# Side-chain changes in a nanobody designed against a Maridesulfovibrio HPt domain

The target was an HPt domain-containing protein from Maridesulfovibrio, with the sequence: MLGESTYIVKIDPDLIDLAPVLMESLNQELDKMMLHIDDANFEKIEELAHSSRGAALTFGFDAYARKLRQLKKTSLDKDVLETIIIFKELRLLLDNVEFI

The starting design was a nanobody (VHH) of 125 residues, with the sequence: QVQLVESGGGVVQTGDSLMLSCTVSGHTFNVLLDGWFRQTPRKQREFVAAIFWDDGYTIYGNSVKGRFTVSRDNAKNMVYLRMNSLKPEDTAVYFCAVLEFYRGSGGYFDNTWYWGQGTQVTVSS

The predicted pose of the binder on its target:
Amino acid sequence: MLGESTYIVKIDPDLIDLAPVLMESLNQELDKMMLHIDDANFEKIEELAHSSRGAALTFGFDAYARKLRQLKKTSLDKDVLETIIIFKELRLLLDNVEFI
Amino acid sequence: QVQLVESGGGVVQTGDSLMLSCTVSGHTFNVLLDGWFRQTPRKQREFVAAIFWDDGYTIYGNSVKGRFTVSRDNAKNMVYLRMNSLKPEDTAVYFCAVLEFYRGSGGYFDNTWYWGQGTQVTVSS
Repeated sequence: MLGESTYIVKIDPDLIDLAPVLMESLNQELDKMMLHIDDANFEKIEELAHSSRGAALTFGFDAYARKLRQLKKTSLDKDVLETIIIFKELRLLLDNVEFI
Repeated sequence: QVQLVESGGGVVQTGDSLMLSCTVSGHTFNVLLDGWFRQTPRKQREFVAAIFWDDGYTIYGNSVKGRFTVSRDNAKNMVYLRMNSLKPEDTAVYFCAVLEFYRGSGGYFDNTWYWGQGTQVTVSS
């Protein structure tokens, strides 16, 4: 009985062939950010979020990019709970992408 | 419409253990986590512990790491906080919480916190 929505992403037709590489990169960078929470390395989390945000914006992942911006703030605040909540939200977005 | 009821609070001595329980009832959709917070008079509510629904990942506030354990019984829809090696500084009203999320097709999250009424824990010297 869980309500879920598809994350609709309008992708530039010239970039559609690169979408699998982007998805792999975003998923790998998210995995790396999540690993750094255990040692409280918020500087590294912020660096990865910045890099991921650039790629996300290029490919039209606007909501993902907005969450990455929020992640920068929670990392600067060293807010572990909010940072992990955002990680889970980012994962939900990536798991439910549909390109149009 | 989500209702949270804490129980198990009381008065204990320094070094004792105590287990708090939280019954979660009502219609729950899209839950991200169950958590525990605590509050003393004139202070902001402090994060204590959380457990995530998707994978059971747990996190703890710095002041309770290694002493407190959060867990969940999905069959009973119950959340627990086991508190070991209690200190006078742990004296507070403890609140159970649930974070629900809602997401539209554009990827926006509209999250809602639900809170219990709280249960008092008092740790004597």

Residues are numbered sequentially along each chain, not by an antibody scheme. All structures and binding changes were computed, and none was measured in the laboratory.

The site was largely helical. The nanobody's CDR1, CDR2 and framework residue F47 covered a hydrophobic patch formed by the target's L81, I84 and I85, while D54 and D55 of CDR2 formed salt bridges with the target's K88. CDR3 extended across the target's R66, K67, E89, L92 and L93 to its N-terminal segment, from S5 to I8.

## CDR3 and the surface around E89 and L93

Predicted binding after G107R, a change in CDR3, was weaker than in the starting design. The glycine had only grazed the target's Y7, A63 and L93, and the mutant could not be placed on the target with confidence. There may have been too little room for a long, charged side chain, but without a reliable pose this remained an inference. The glycine was retained.

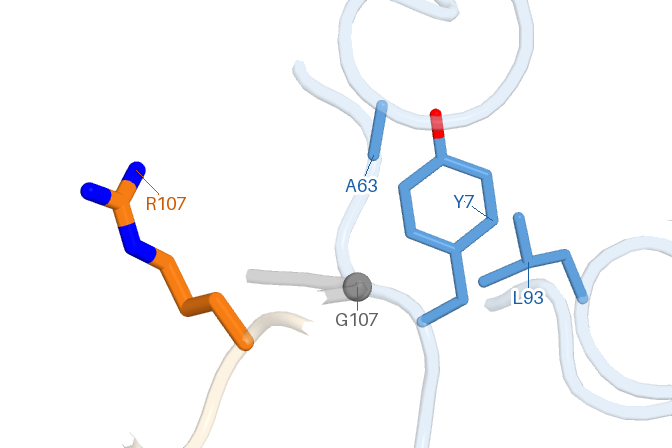
G107R laid onto the earlier design's pose, with the old residue in gray, the new side chain in orange and the target's Y7, A63 and L93 in blue. Dashes in these pictures mark polar contacts in a single prediction; the text follows the consensus of the predictions, so the two can differ.

For F109K, also in CDR3, the predicted outcome was a large loss of affinity. The phenylalanine had packed against the target's K67, E89, L92 and L93, and the lysine mutant yielded no dependable model of the complex. A broad nonpolar ring suits two leucines and the aliphatic stems of charged residues, and a flexible, charged lysine probably could not replace it. F109 was kept.

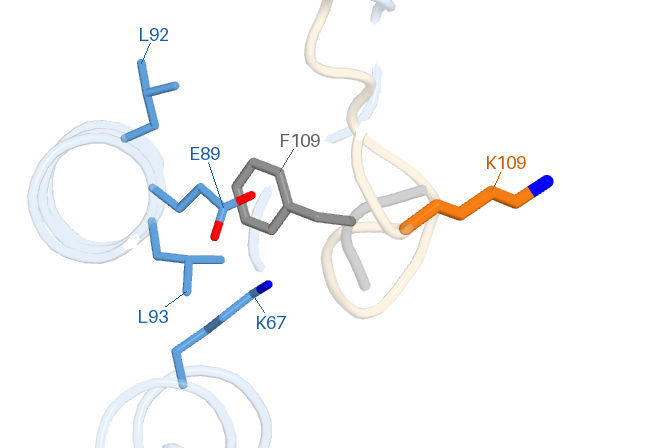
F109K with the target's K67, E89, L92 and L93.

In the N111R mutant, the modelled association with the target was stronger than in the starting design. This CDR3 asparagine had made a hydrogen bond to the target's E89, whereas the longer, positively charged arginine formed salt bridges with both E82 and E89. These apparently outweighed the nearby like charge of the target's K67 and the loss, in this model, of a backbone hydrogen bond between the binder's S105 and the target's I8. The mutant became the best design so far.

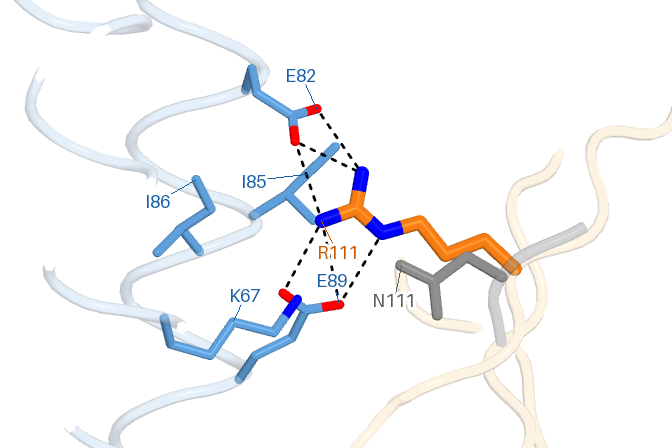
N111R with the target's K67, E82, I85, I86 and E89.

Predicted binding after R103L was stronger than in the best design so far. The CDR3 arginine had hydrogen-bonded to the backbone of the target's S5 and T6 and rested against S5 and Y7. Leucine gave up those bonds, stayed against S5 and reached the target's L93. Nonpolar contact in this direction was probably worth more than polar bonds to the N-terminal loop, which have to compete with water. The change was carried forward alongside N111R.

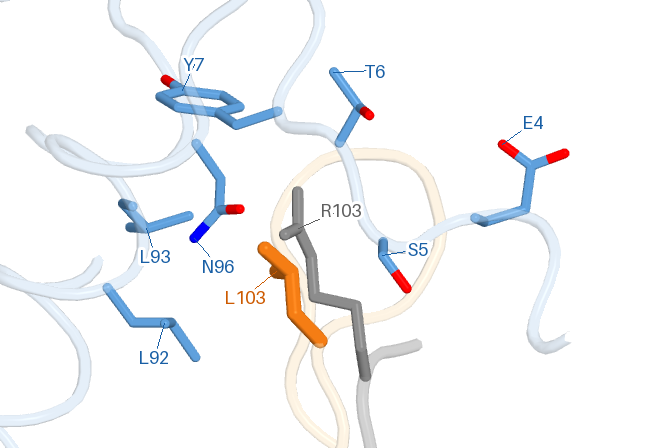
R103L with the target's E4 to Y7, L92, L93 and N96.

For F101Y, in CDR3, the computed outcome was a gain of affinity. Phenylalanine had lain against the target's E89 and L92, and tyrosine kept only the L92 contact. The binder's L32 also lost its packing against the target's I85 and K88. No hydrogen bond from the new hydroxyl was seen, so the contacts did not explain the gain. Y101 joined L103 and R111 in the best design so far.

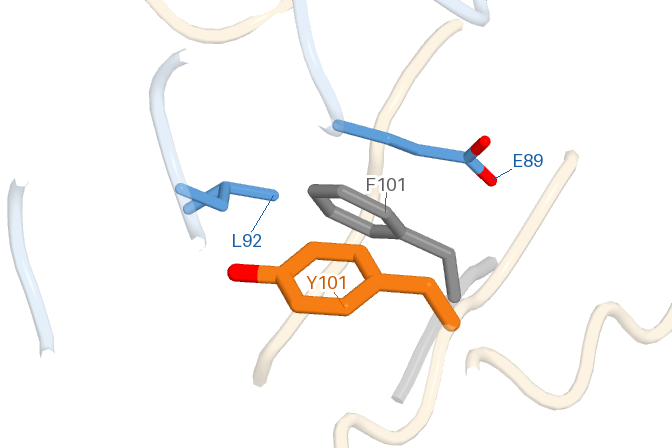
F101Y with the target's E89 and L92.

## CDR1 position 34 and the CDR3 glycines

In the D34S mutant, the modelled association was about as strong as in the best design so far. Neither aspartate nor serine at this CDR1 position touched the target consistently, which probably explained why removing the charge mattered little. The binder's L32 regained contact with the target's I85 and K88 without evident benefit. The change was not kept.

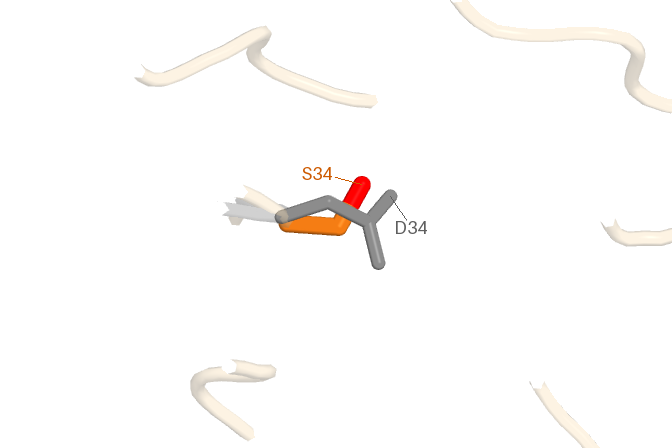
D34S, with no target residue close enough to be drawn.

Predicted binding after G104D, in CDR3, was essentially the same. The glycine had brushed the target's T6, and the aspartate barely reached S5. Further along the loop, the backbone of G106 gained a hydrogen bond to the target's R66, while Y108 lost its own bond to R66 and S105 lost its backbone bond to the target's I8. The position seemed open enough to accept a charged side chain, but the change was not adopted.

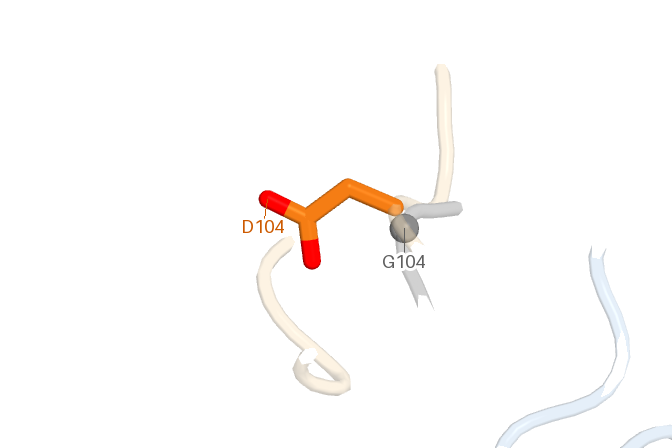
G104D, shown without target residues because none lay near enough.

For G107S, the predicted outcome was a loss of affinity. The glycine had lightly touched the target's Y7, A63, R66 and L93, and serine kept these faint contacts except for L93. The binder's L103 gained contact with the target's N96, but the hydrogen bonds from S105 to I8 and from Y108 to R66 were lost. Those bonds had also disappeared in G104D at no clear cost, so they were not a sufficient explanation. Since both serine and arginine fared worse, position 107 probably needed the small size or backbone freedom of glycine, which was retained.

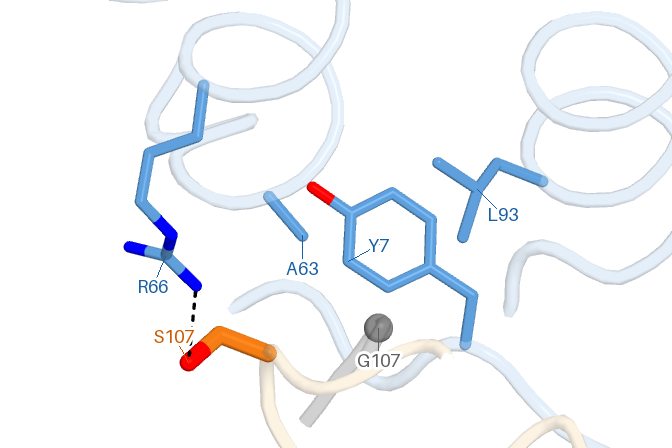
G107S with the target's Y7, A63, R66 and L93.

## Positions around L92 and the rim of the site

In the D54Q mutant, the computed affinity matched that of the best design so far. The CDR2 aspartate had packed against the target's K88 and formed a salt bridge with it, whereas the neutral glutamine lay against L92. The new contact may have offset the lost bridge, and the binder's D55 remained available to pair with K88. D54 stayed in the design.

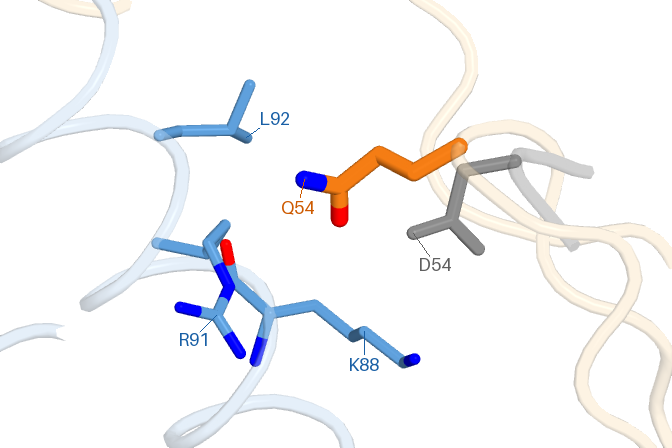
D54Q with the target's K88, R91 and L92.

Predicted binding after Y102V, in CDR3, was about the same. Neither the tyrosine nor the smaller valine had a stable contact with the target, suggesting that the ring added little to the interface. The binder's L32 again settled against the target's I85. The change was not carried forward.

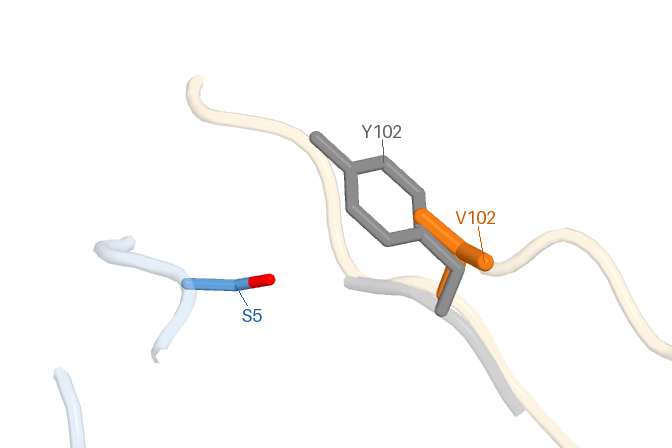
Y102V with the target's S5.

For Y101H, the modelled outcome was a loss of affinity. Histidine formed a hydrogen bond to the target's E89 but gave up the tyrosine's packing against L92. The backbone bond between the binder's S105 and the target's I8 was also lost, while the binder's L32 returned to I85 and K88. The smaller, more polar ring was probably a poorer partner for the leucine, and the new hydrogen bond did not appear to compensate. Y101 was retained.

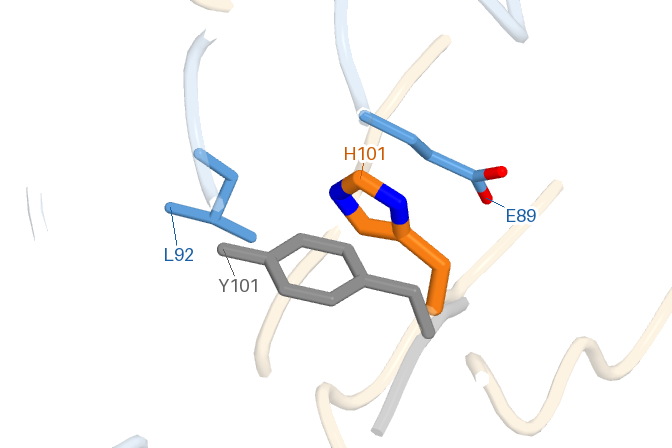
Y101H with the target's E89 and L92.

In the T112Y mutant, the predicted association was comparable to that of the best design so far. Although this CDR3 position adjoined R111, neither threonine nor the much larger tyrosine engaged the target steadily, so the added ring seemed to find no partner. The only new contact was between the binder's L32 and the target's I85. T112 was left in place.

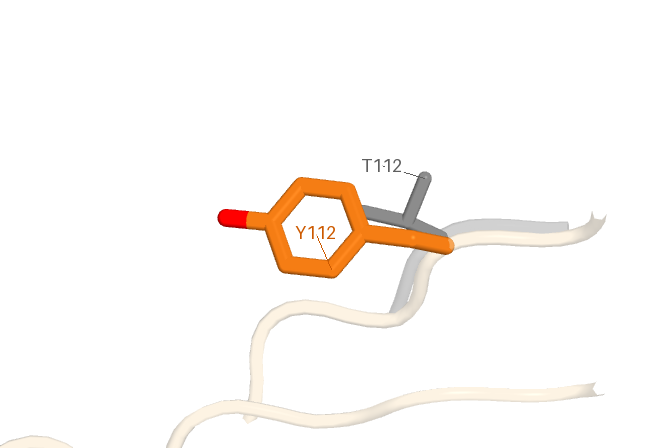
T112Y, with no target residue near enough to appear.

Predicted binding after L103F was effectively unchanged. Leucine had contacted the target's S5 and L93. Phenylalanine spread over S5, T6, Y7, L92, L93 and N96, and its backbone hydrogen-bonded to S5. The broader footprint brought no advantage, which suggested that either hydrophobic side chain met the needs of this position. L103 was kept.

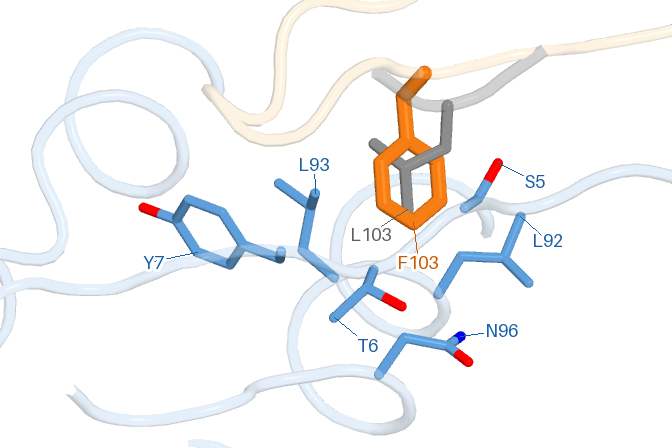
L103F with the target's S5 to Y7, L92, L93 and N96.

## The I84–I85 patch and neighboring loop positions

For F52M, in CDR2, the computed outcome was no appreciable change in affinity. Phenylalanine had packed against the target's I84, I85 and K88. Methionine held on to I84 and K88 but not I85, and the binder's Y57 gained packing against the target's D38. A flexible hydrophobic side chain thus seemed an adequate substitute for the ring, although the change was not adopted.

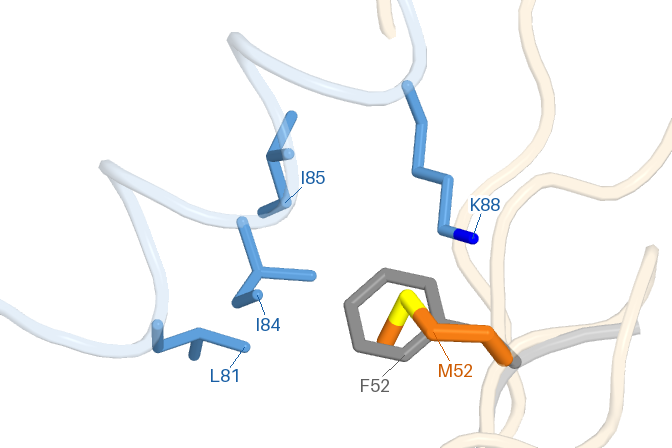
F52M with the target's L81, I84, I85 and K88.

In the F29S mutant, the modelled association was about as strong as in the best design so far. The CDR1 phenylalanine had only skimmed the target's L2, and serine made no lasting contact. Removing so marginal an interaction apparently cost little. F29 remained.

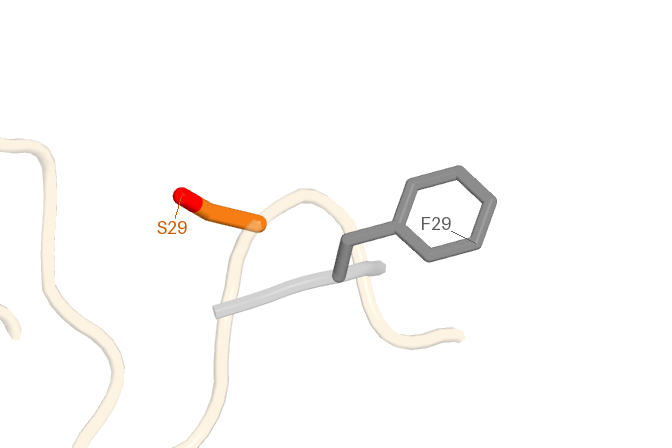
F29S, with the old binder laid onto the new pose and no target residue close enough to be drawn.

Predicted binding after L99R, at the start of CDR3, was weaker. Leucine had packed against the target's I85, whereas arginine found no stable partner on the target. A charged group is poorly suited to an isoleucine surface, and the loss of nonpolar contact was the likely cause. Renewed packing of the binder's L32 against I85 and K88 did not make up for it, and L99 was retained.

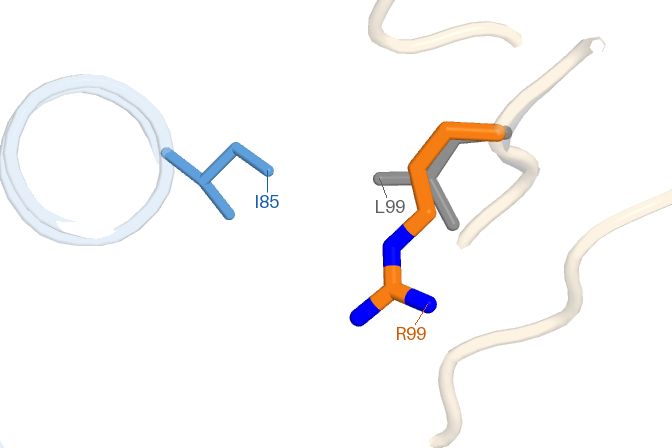
L99R with the target's I85.

For Y102S, the predicted outcome was no real change in affinity. Serine, like tyrosine and valine, made no persistent contact with the target. That aromatic, branched and small polar side chains all performed alike suggested that this CDR3 position had little role in recognition. The tyrosine stayed.

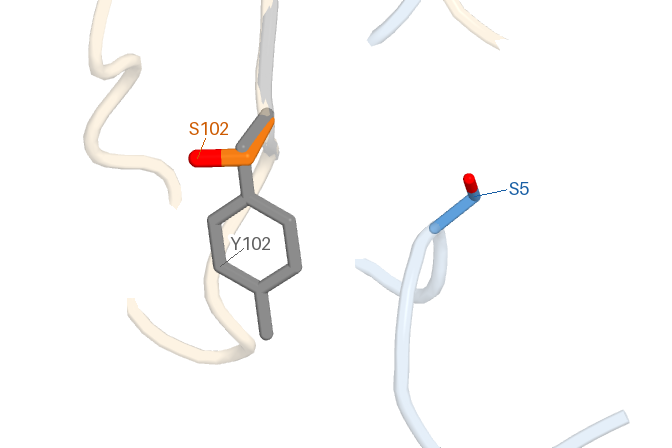
Y102S with the target's S5.

In the Y101K mutant, the modelled association was weaker than in the best design so far. Lysine still lay against the target's L92, as tyrosine had. Elsewhere, the binder's L32 gained contact with the target's I85 and K88, and its framework residue F37 with L81. The contacts alone therefore did not account for the loss. Together with the histidine result, it suggested that a large, uncharged aromatic ring suited L92 best, and Y101 was kept.

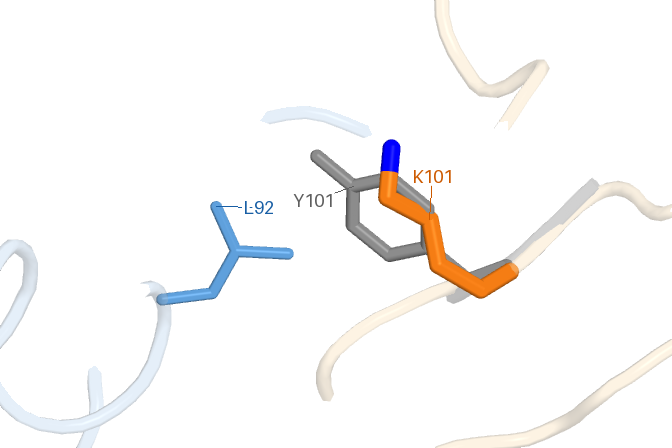
Y101K with the target's L92.

## The resulting design and what the site favored

The best design overall carried F101Y, R103L and N111R, all in CDR3. It was predicted to bind far more strongly than the starting design, and its interface was modelled with confidence.

Its sequence was: QVQLVESGGGVVQTGDSLMLSCTVSGHTFNVLLDGWFRQTPRKQREFVAAIFWDDGYTIYGNSVKGRFTVSRDNAKNMVYLRMNSLKPEDTAVYFCAVLEYYLGSGGYFDRTWYWGQGTQVTVSS

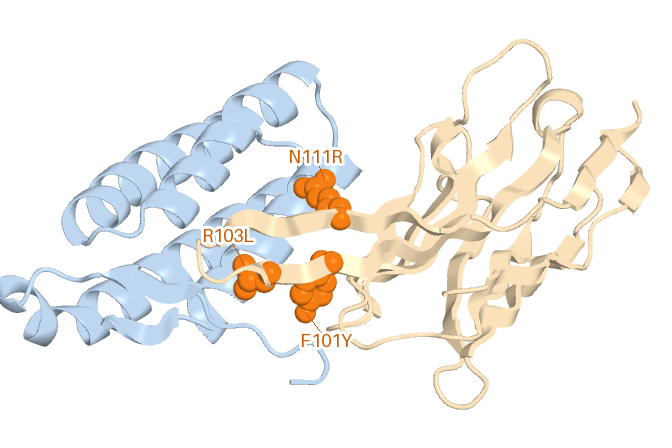
The final complex, with the target in pale blue, the binder in pale orange and the side chains that differ from the start as orange spheres.

The predictions favored hydrophobic cover of the target's L92 and L93, with phenylalanine at binder position 109, tyrosine at 101 and leucine or phenylalanine at 103. They also favored arginine at 111 to bridge the target's E82 and E89, glycine at 107, and leucine at 99 against the target's I85. The binder's L33, F47, F52, Y57 and I59 completed the cover of the patch around L81, I84 and I85. Of these, only position 52 was varied, and it accepted methionine.

The binder's D54 and D55 paired with the target's K88, although D54 could be replaced by glutamine. The hydrogen bonds from S105 to the target's I8 and from Y108 to R66 were present in the final model, but those side chains were not varied. Binder positions 29, 34, 102, 104 and 112 tolerated the changes tried and offered no predicted gain.

The predictions argued against adding a side chain at 107, placing positive charge on the nonpolar contacts at 99, 101, 103 or 109, and trading the packing at 101 for a hydrogen bond. Positive charge was favored where it could reach the target's glutamates, and additional contacts did not by themselves mean stronger predicted binding.